# Fitting an antibody to a small cysteine-rich domain

A surface made mostly of loops poses a mixed chemical problem: aromatic rings lie among acidic side chains and exposed backbone, and a binder has to cover the greasy parts without stranding the polar ones. Here that surface belongs to a bacterial cysteine-rich small domain-containing protein, and the binder is an antibody Fv.

Target sequence: MDESWRDKNYSHFSHRECEFFPCHQGVDEASFNCLFCYCPLYLMGDQCGGNFTYTASGIKDCSGCTIPHRPENYGYIIQKFSKAASKQSRET

Starting design: VH: EVQLVQSGAEVKKPGASVKVSCKASGYTFTDYYMHWVRQAPGQGLEWIGYIDPKSGYPTYRRKFQGRVTMTADTSTSTVYMELSSLRSEDTAVYYCARFYLSYKPDKEDYWGQGTLVTVSS VL: DVQVTQSPSSLSASVGDRVTITCRSSQSLLAFPHIDYISWYLHKPGKAPQLLIYEVYVRASGVPDRFSGSGSGTDFTLTISSLQPEDFATYYCQQRLMNRYTFGQGTKVEIK

Computed backbone of the complex, before any changes:
């Protein structure tokens, strides 16, 4: 199990005073990552690779997605966000 | 077939503690939060908090922080709610509940039968 | 904590009447994305609360179509299009914000 994230303080934090902590089921609260509270992949819509549904009004609902809250996923999220950001720049 | 069965009524004196149990069956116990809600006589419904039975981590409404403790026993599929430093205004029917989750296919609520806790001198 | 206020606190109506109950959040929700998790419950003495409407608009299983929900922003409404004798009860709205929940104070509906 890769735990190299533990020594990289820039890649994770747990906001234990947050009124909603931990806001998602299925992640160990001891290592619950709040760095991506607003997931950087949100605006990718269906292409984010996460667990989501859409509300009746069409709003993307990520309340069942644990990907941004697992500290070992920092690199995955940064890589996917960086790729999307590069594509968006070329297209606008 | 989802059932939530709570422990029986309790009578307590002010300053004591009460521990109410809620035994779940008919679903994967660790896949859902277990909530607690109470209703005092003549009052509305009041959310107390929930526990994630997989991690054992609870979340409490601020009003109850410091007086409530929720625990889960996965071996018996049972959640417990303990309320300490009881006062007469804690007299209420206490419910456990499994609320629907927007990202799960089952859009049903399931409620326990309620447990009357009476605090009197 | 978000405050949720129902109006009216009580009402009396006749069978067949259209009944409207409102639920107002005390604050704008600041979470992104803003999703309205408003549920409506029916509660009769001696029974557990019954979910009627979830996600503002969606009827729970087995709930008659005379019950409907609407609203947006901070204002939400439960409507009973034609009140029946079995509909006398106390009604609660519930707001969920992230993983926290708040019930309104309740609306008692009495049949004349």
């Amino acid at each position: 199990m890769d735990e190299s994230w533990r020594d990289k303080n820039y890649s994770h934090f747990s906001h234990r005073e947050c009124e909603f902590f931990p806001c998602h089921q299925g992640v160990d609260e001891a290592s619950f990552n709040c760095l991506f509270c607003y997931c950087p992949l949100y605006l990718m819509g269906d292409q984010c690779g996460g667990n989501f549904t859409y509300t009746a009004s069409g709003i993307k609902d990520c309340s069942g997605c644990t990907i941004p809250h697992r500290p070992e996923n920092y690199g995955y999220i940064i890589q996917k966000f960086s790729k999307a950001a590069s594509k968006q720049s070329r297209e606008t | 077939e989802v059932q939530l069965v709570q422990s029986g009524a309790e009578v307590k004196k002010p300053g004591a503690s009460v521990k109410v149990s809620c035994k779940a069956s008919g679903y994967t116990f660790t896949d859902y939060y277990m909530h607690w809600v109470r209703q005092a006589p003549g009052q509305g419904l009041e959310w107390i908090g929930y526990i994630d039975p997989k991690s054992g981590y609870p979340t409490y409404r601020r009003k109850f922080q410091g007086r409530v403790t929720m625990t889960a026993d996965t071996s018996t599929s049972t959640v417990y709610m303990e309320l300490s430093s009881l006062r007469s205004e804690d007299t209420a029917v206490y419910y456990c509940a499994r609320f629907y989750l927007s990202y799960k296919p089952d859009k049903e609520d399931y409620w326990g039968q309620g447990t009357l806790v009476t605090v009197s001198s | 904590d978000v405050q949720v206020t129902q109006s009216p606190s009580s009402l009396s109506a006749s069978v067949g009447d259209r009944v409207t109950i409102t639920c107002r959040s005390s604050q704008s929700l600041l979470a992104f994305p803003h999703i309205d998790y408003i549920s409506w419950y029916l509660h009769k003495p001696g029974k557990a609360p019954q979910l009627l409407i979830y996600e503002v608009y969606v009827r729970a299983s087995g709930v008659p179509d005379r019950f409907s929900g609407s609203g947006s922003g901070t204002d939400f409404t439960l409507t009973i299009s034609s009140l029946q004798p079995e509909d006398f009860a106390t009604y609660y709205c519930q707001q969920r914000l992230m993983n926290r929940y708040t019930f309104g104070q309740g609306t008692k509906v009495e049949i004349k």

All structures and outcomes here are computed predictions, not measurements. Numbering is sequential along each chain and follows no antibody scheme. Binder residues carry VH or VL, and unprefixed residues belong to the target. Each mutant is built on, and compared with, the best design so far, called the incumbent.

## 1. VH Y103L

VH Tyr103, in CDR-H3, rests against Ser63 and Gly64. The model suggests that swapping it for leucine leaves affinity far lower than before, so the starting design stays.

The mutant cannot be placed reliably on the target, leaving its contacts unknown. A flat ring may cover these small loop residues better than a branched side chain can.

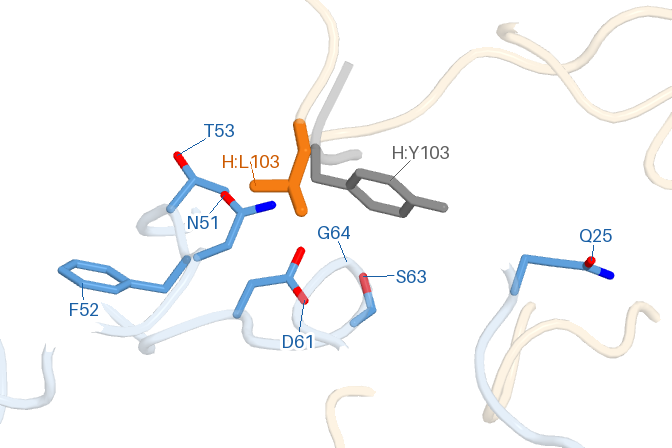
VH Y103L, with the old side chain gray, the new one orange, and target residues including Gln25, Ser63 and Gly64 blue. Dashes in these pictures mark polar contacts in a single prediction; the description keeps to bonds found in a majority of the models.

## 2. VH D52N

VH Asp52, in CDR-H2, touches Gln25 and hydrogen-bonds to it. When asparagine is modeled in its place, the complex is stabilized, and this mutant becomes the incumbent.

The amide bonds to Glu29 instead. VH Ser55 also gains a bond to Glu29, while VH Tyr103 and the VH Asp31 backbone pick up Gln25, although some CDR-L1 packing is lost. Removing a negative charge near Glu29 probably relieves repulsion.

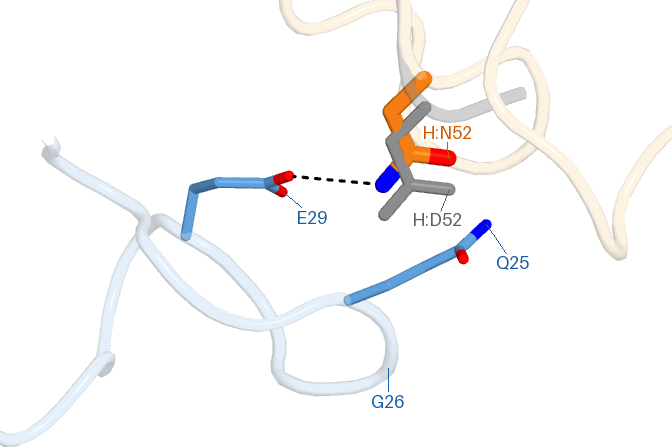
VH D52N beside Gln25, Gly26 and Glu29.

## 3. VH Y57W and VL F32K/E55N

VH Tyr57 (CDR-H2) lies against Phe21, Pro22 and Glu29, VL Phe32 (CDR-L1) meets Tyr38, Cys39 and Tyr42, and VL Glu55 (CDR-L2) grazes Thr55 and Ala56. Here the three swaps sharply lower predicted binding and are discarded.

No dependable arrangement of the complex emerges. Putting lysine against an aromatic patch could be costly, but its effect cannot be separated from those of the other swaps.

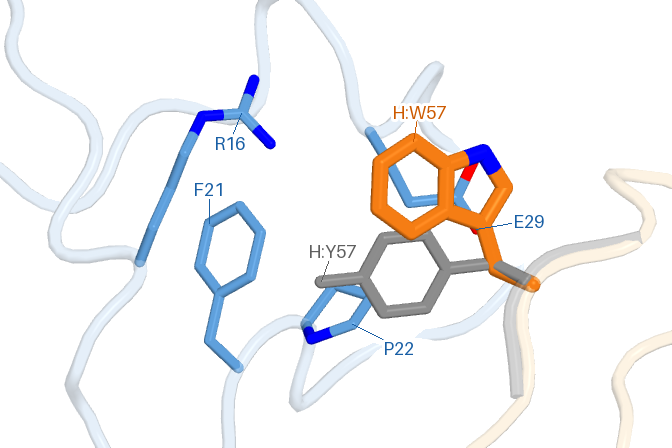
VH Y57W laid onto the earlier design's pose, near Phe21, Pro22 and Glu29.

## 4. VL A31F

VL Ala31, in CDR-L1, only brushes Tyr42, Ile59 and Lys60. The model suggests that phenylalanine leaves affinity lower than before, and the incumbent stands.

The new ring reaches Phe20. VL Pro33 trades Cys37 and Tyr38 for Tyr42, VL Phe32 loses Cys39, and VL Ile35 regains Thr55 and Ile59. Accommodating the ring seems to cost the loop more than the new contact repays.

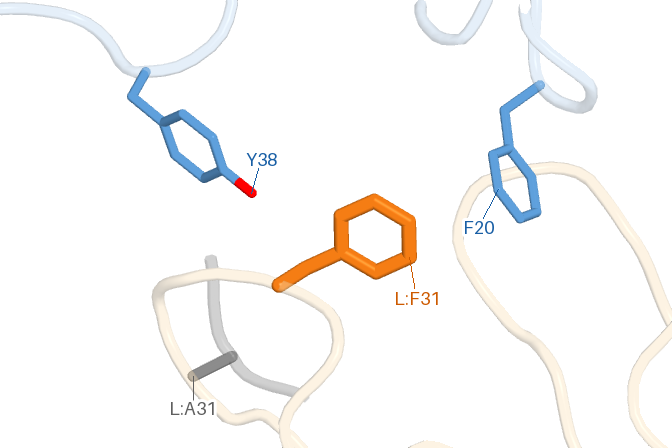
VL A31F near Phe20 and Tyr38, with the old binder laid onto the new pose.

## 5. VH Y100W and VL A31F/D36S

The swap at lightly engaged VL Ala31 now accompanies changes at VH Tyr100 (CDR-H3) and VL Asp36 (CDR-L1), neither in steady contact with the target. When all three are modeled, the complex is stabilized, and they are carried forward.

VL Phe31 now settles on Ile59, while the other two new residues make no lasting contact. VL Glu55 gains a hydrogen bond to the Ala56 backbone, and VH Asn52 loses its bond to Glu29. Since VL A31F alone is unfavorable, one or both companions evidently matter, perhaps by reshaping the loops.

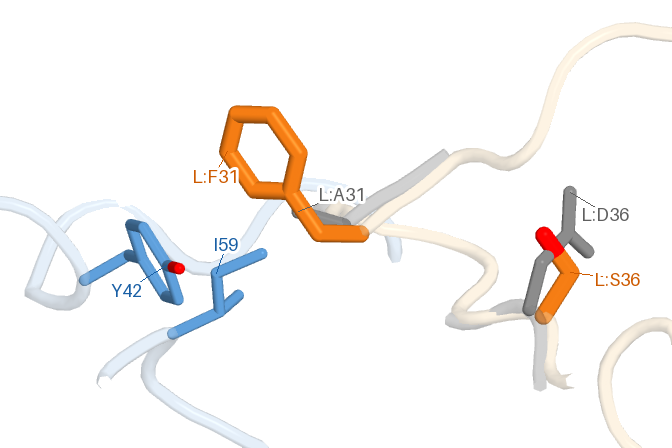
VL A31F/D36S with Tyr42 and Ile59.

## 6. VL Y57F

VL Tyr57, in CDR-L2, lies over Ala56 and Ser57 and hydrogen-bonds to their backbone. Here phenylalanine keeps predicted binding about steady, and the incumbent is retained.

The ring keeps its packing without those bonds. VL Tyr37 loses Thr55, and VH Asn52 regains Glu29. The hydroxyl appears dispensable, possibly because water satisfies this backbone equally well.

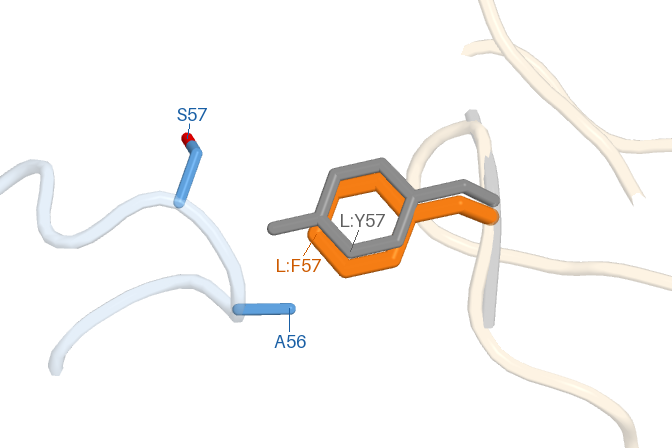
VL Y57F beside Ala56 and Ser57.

## 7. VH F99L

VH Phe99, in CDR-H3, has no persistent contact with the target. The model suggests that leucine leaves affinity lower than before, so phenylalanine stays.

Leucine makes no steady contact either, but VH Tyr103 loses its hydrogen bond to Gln25. The larger ring may brace CDR-H3 from within, though the contacts do not establish this.

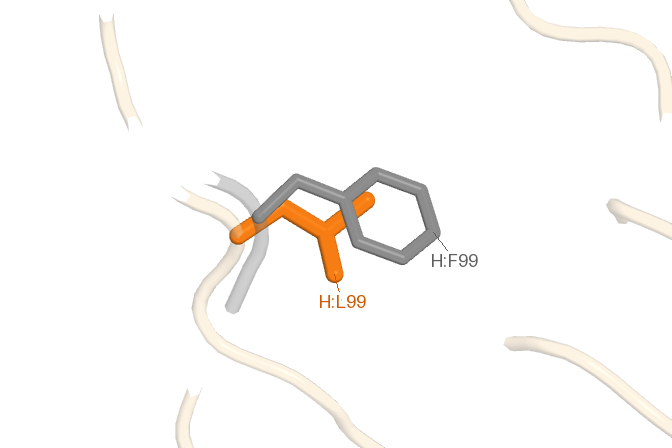
VH F99L, with no target residue close enough to be drawn.

## 8. VH Y33S

VH Tyr33, in CDR-H1, leans on Gln25 and hydrogen-bonds to its backbone. When serine is modeled there, the complex is essentially unaffected, and the swap is not adopted.

Serine also bonds to Gln25, which may make up for the missing ring. The bond from VH Tyr103 to Gln25 disappears again, so its loss alone is unlikely to explain mutant 7.

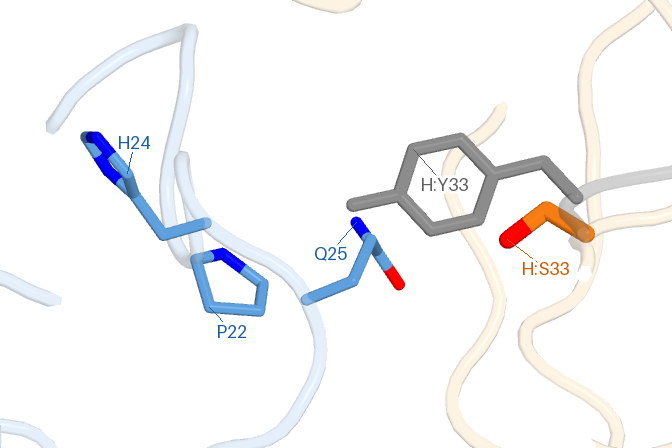
VH Y33S with Pro22, His24 and Gln25.

## 9. VL L29I/F31A/S36D

This mutant restores two starting CDR-L1 residues and alters VL Leu29. Of the residues replaced, only VL Phe31 steadily touches the target, at Ile59. Here the swaps greatly lower predicted binding and are dropped.

None of the replacements holds a contact. VL Pro33 moves from Cys37 and Tyr38 to Tyr42 and Ile59, VL Ile35 gains Thr55, and VL His34 leaves Phe20. The proline's shift resembles that in mutant 4 and suggests a less favorable loop shape, although no single swap can be blamed.

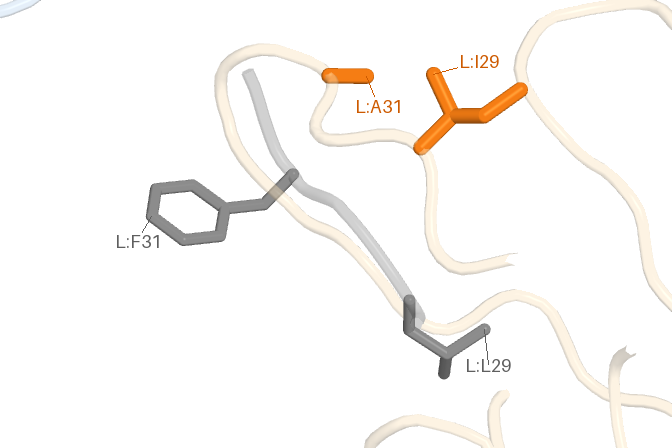
VL L29I/F31A, with the old binder laid onto the new pose and no target residue near enough to draw.

## 10. VH Y103F and VL I35L/E55L

VH Tyr103 bonds to Gln25 and covers Ser63 and Gly64. VL Ile35 (CDR-L1) touches Asp61, while VL Glu55 meets Thr55 and bonds to the Ala56 backbone. The model suggests that these swaps leave affinity far lower, and the incumbent remains.

The binder shifts. VH Phe103 lies on Gln25 and Gly26, VL Leu35 adds Ile59 and a backbone bond to Ser63, and VL Leu55 disengages. Despite further VH contacts with Gly26 and Glu29, VH Ser102 loses its bonds to Asp61 and Ser63, and VL Phe31 leaves Ile59. The penalty probably reflects this collective rearrangement.

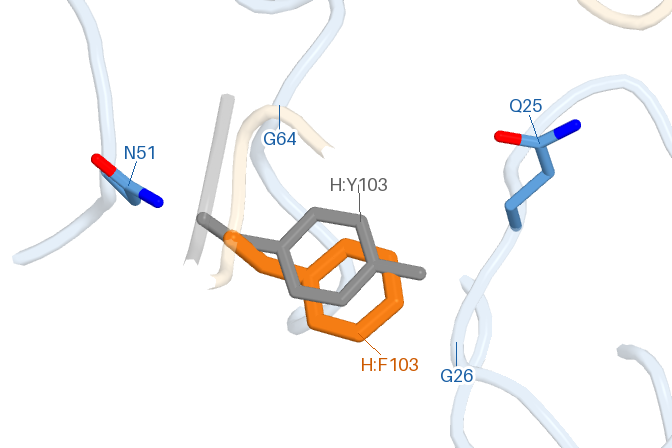
VH Y103F near Gln25, Gly26 and Gly64, with the old binder laid onto the new pose.

## 11. VH E108R

VH Glu108, in CDR-H3, has no regular partner on the target. When arginine is modeled there, the complex is largely unaffected, and glutamate is kept.

Arginine finds no partner either, so this position probably lies too far from the interface for its charge to matter.

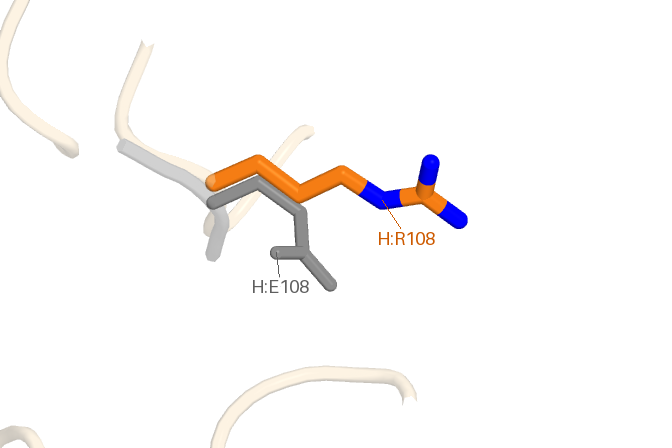
VH E108R, with no target residue within drawing range.

## 12. VL F32G/I35V/Y57I

VL Phe32 sits against Tyr38 and Tyr42, VL Ile35 touches Asp61, and VL Tyr57 engages Ala56 and Ser57. Here the three swaps lower predicted binding steeply, and none is kept.

Glycine scarcely reaches Tyr42, valine retains Asp61, and isoleucine touches only Ala56. In CDR-L3, VL Asn99 loses its Phe20 packing and its bond to the Pro22 backbone. Lost aromatic surface is a plausible cause, but this mutant cannot apportion it.

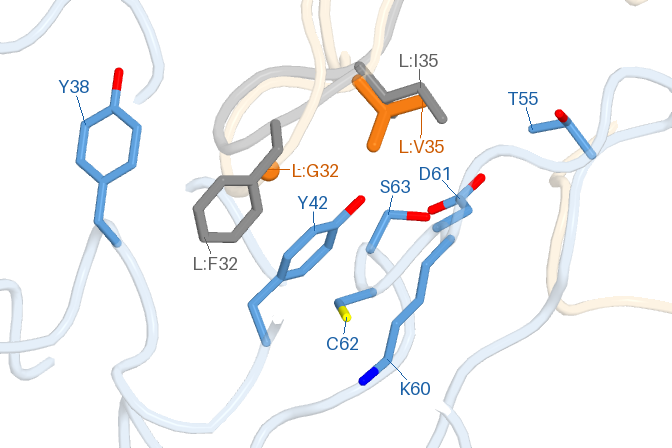
VL F32G/I35V with target residues including Tyr38, Tyr42 and Asp61.

## 13. VL L97W

VL Leu97, in CDR-L3, presses on Phe20. The model suggests that tryptophan leaves affinity about where it was, so leucine stays.

The indole meets the same ring and gains no other partner. Leucine apparently supplies all the hydrophobic surface that is useful here.

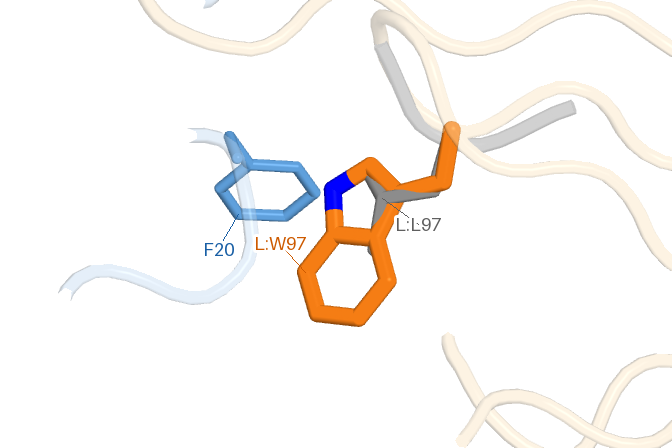
VL L97W beside Phe20.

## 14. VL M98L

VL Met98, in CDR-L3, spans Phe20, Cys23 and Ser63. When leucine is modeled instead, the complex is destabilized, and methionine is retained.

Leucine keeps Phe20 and Cys23 but misses Ser63, and a restored bond from VH Asn52 to Glu29 does not compensate. Methionine's longer, unbranched chain probably bridges the two target loops better.

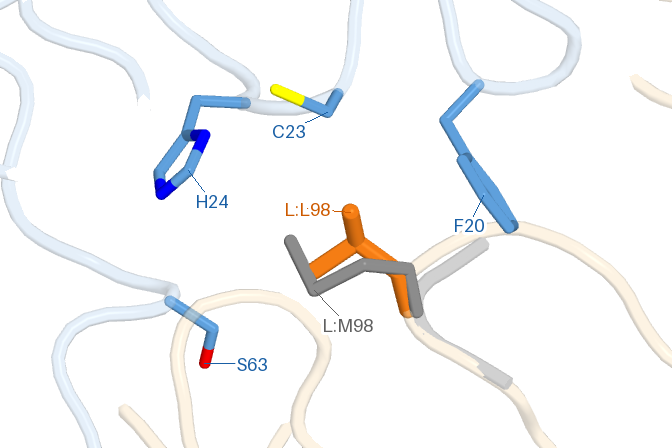
VL M98L among Phe20, Cys23, His24 and Ser63.

## 15. VL H34M

VL His34, in CDR-L1, rests on Phe20. Here methionine keeps predicted binding roughly steady and is not carried forward.

It touches both Phe20 and Cys23, while VL Met98 exchanges Phe20 for His24 and VH Asn52 regains Glu29. The two methionines may simply redistribute packing over the same patch.

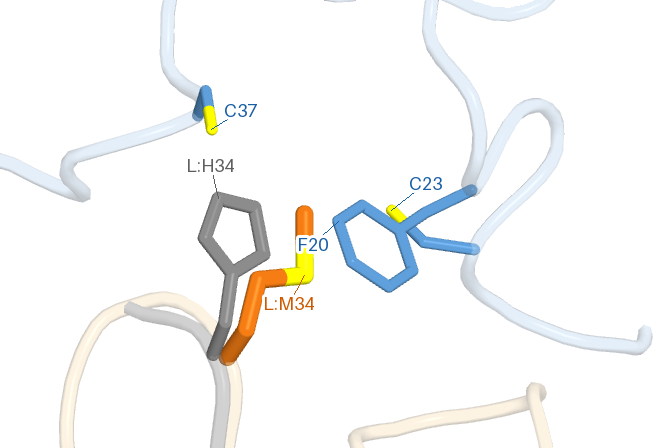
VL H34M with Phe20, Cys23 and Cys37.

## 16. VL F32G

VL Phe32, the partner of Tyr38 and Tyr42, is now swapped alone. The model suggests that glycine leaves affinity far lower than before, and the incumbent holds.

Only a glancing contact with Tyr42 survives, with no contact changes elsewhere. This swap thus suffices for a large loss like that of mutant 12, probably by removing aromatic packing and perhaps also by loosening the loop.

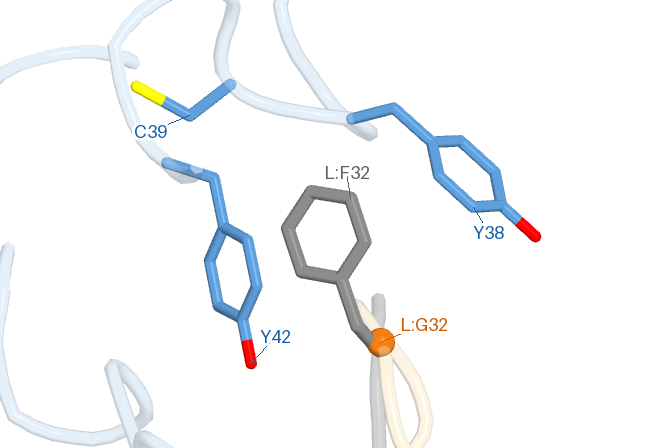
VL F32G beside Tyr38, Cys39 and Tyr42.

## 17. VH S102N

VH Ser102, in CDR-H3, hydrogen-bonds to Asp61 and Ser63. When asparagine is modeled there, the complex is about as stable as before, and serine stays.

The amide bonds to Thr53 and lies against Asp61. Gln25 gains a bond from the VH Thr30 backbone but loses that from VH Tyr103, and VL Asn99 releases Phe20. The new contacts may offset those lost.

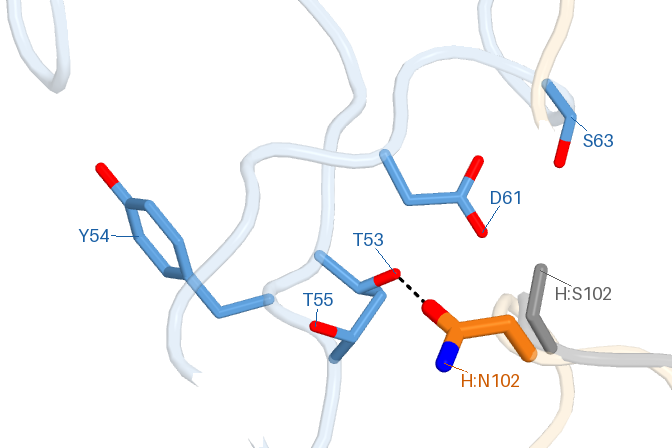
VH S102N with target residues including Thr53, Asp61 and Ser63.

## The resulting design and what the target favors

The best design is mutant 5, which carries VH D52N/Y100W and VL A31F/D36S. It is predicted to bind far better than the start, and its interface is modeled with confidence.

Final design: VH: EVQLVQSGAEVKKPGASVKVSCKASGYTFTDYYMHWVRQAPGQGLEWIGYINPKSGYPTYRRKFQGRVTMTADTSTSTVYMELSSLRSEDTAVYYCARFWLSYKPDKEDYWGQGTLVTVSS VL: DVQVTQSPSSLSASVGDRVTITCRSSQSLLFFPHISYISWYLHKPGKAPQLLIYEVYVRASGVPDRFSGSGSGTDFTLTISSLQPEDFATYYCQQRLMNRYTFGQGTKVEIK

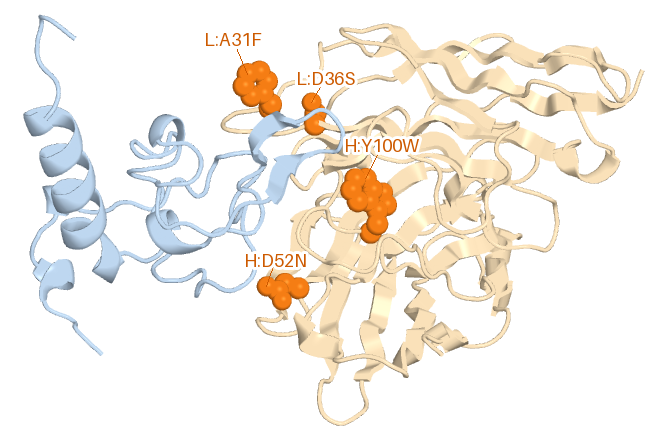
The whole final complex, with the target pale blue, the binder pale orange and side chains that differ from the start as orange spheres.

The predictions favor aromatic rings at VL 32, against Tyr38 and Tyr42, and at VH 103, over Ser63 and Gly64. They also favor a long, flexible hydrophobic chain at VL 98, reaching from Phe20 and Cys23 to Ser63, and a neutral amide at VH 52, near Glu29. Behind the interface, phenylalanine is preferred to leucine at VH 99. Phenylalanine at VL 31 is favored as part of the set with VH Trp100 and VL Ser36, and disfavored alone.

The modeled interface also includes hydrogen bonds from VL Asn99 and VL Arg100 to the backbone around Phe20, and from VL Tyr37 to Asp61, although no swap tests these. VH 33, 102 and 108 and VL 34, 57 and 97 each tolerate the single swap tried, without gain. The predictions argue against stripping the two key rings, shortening the reach of VL 98, placing an acid at VH 52, or adding bulk to CDR-L1 without regard to the residues around it.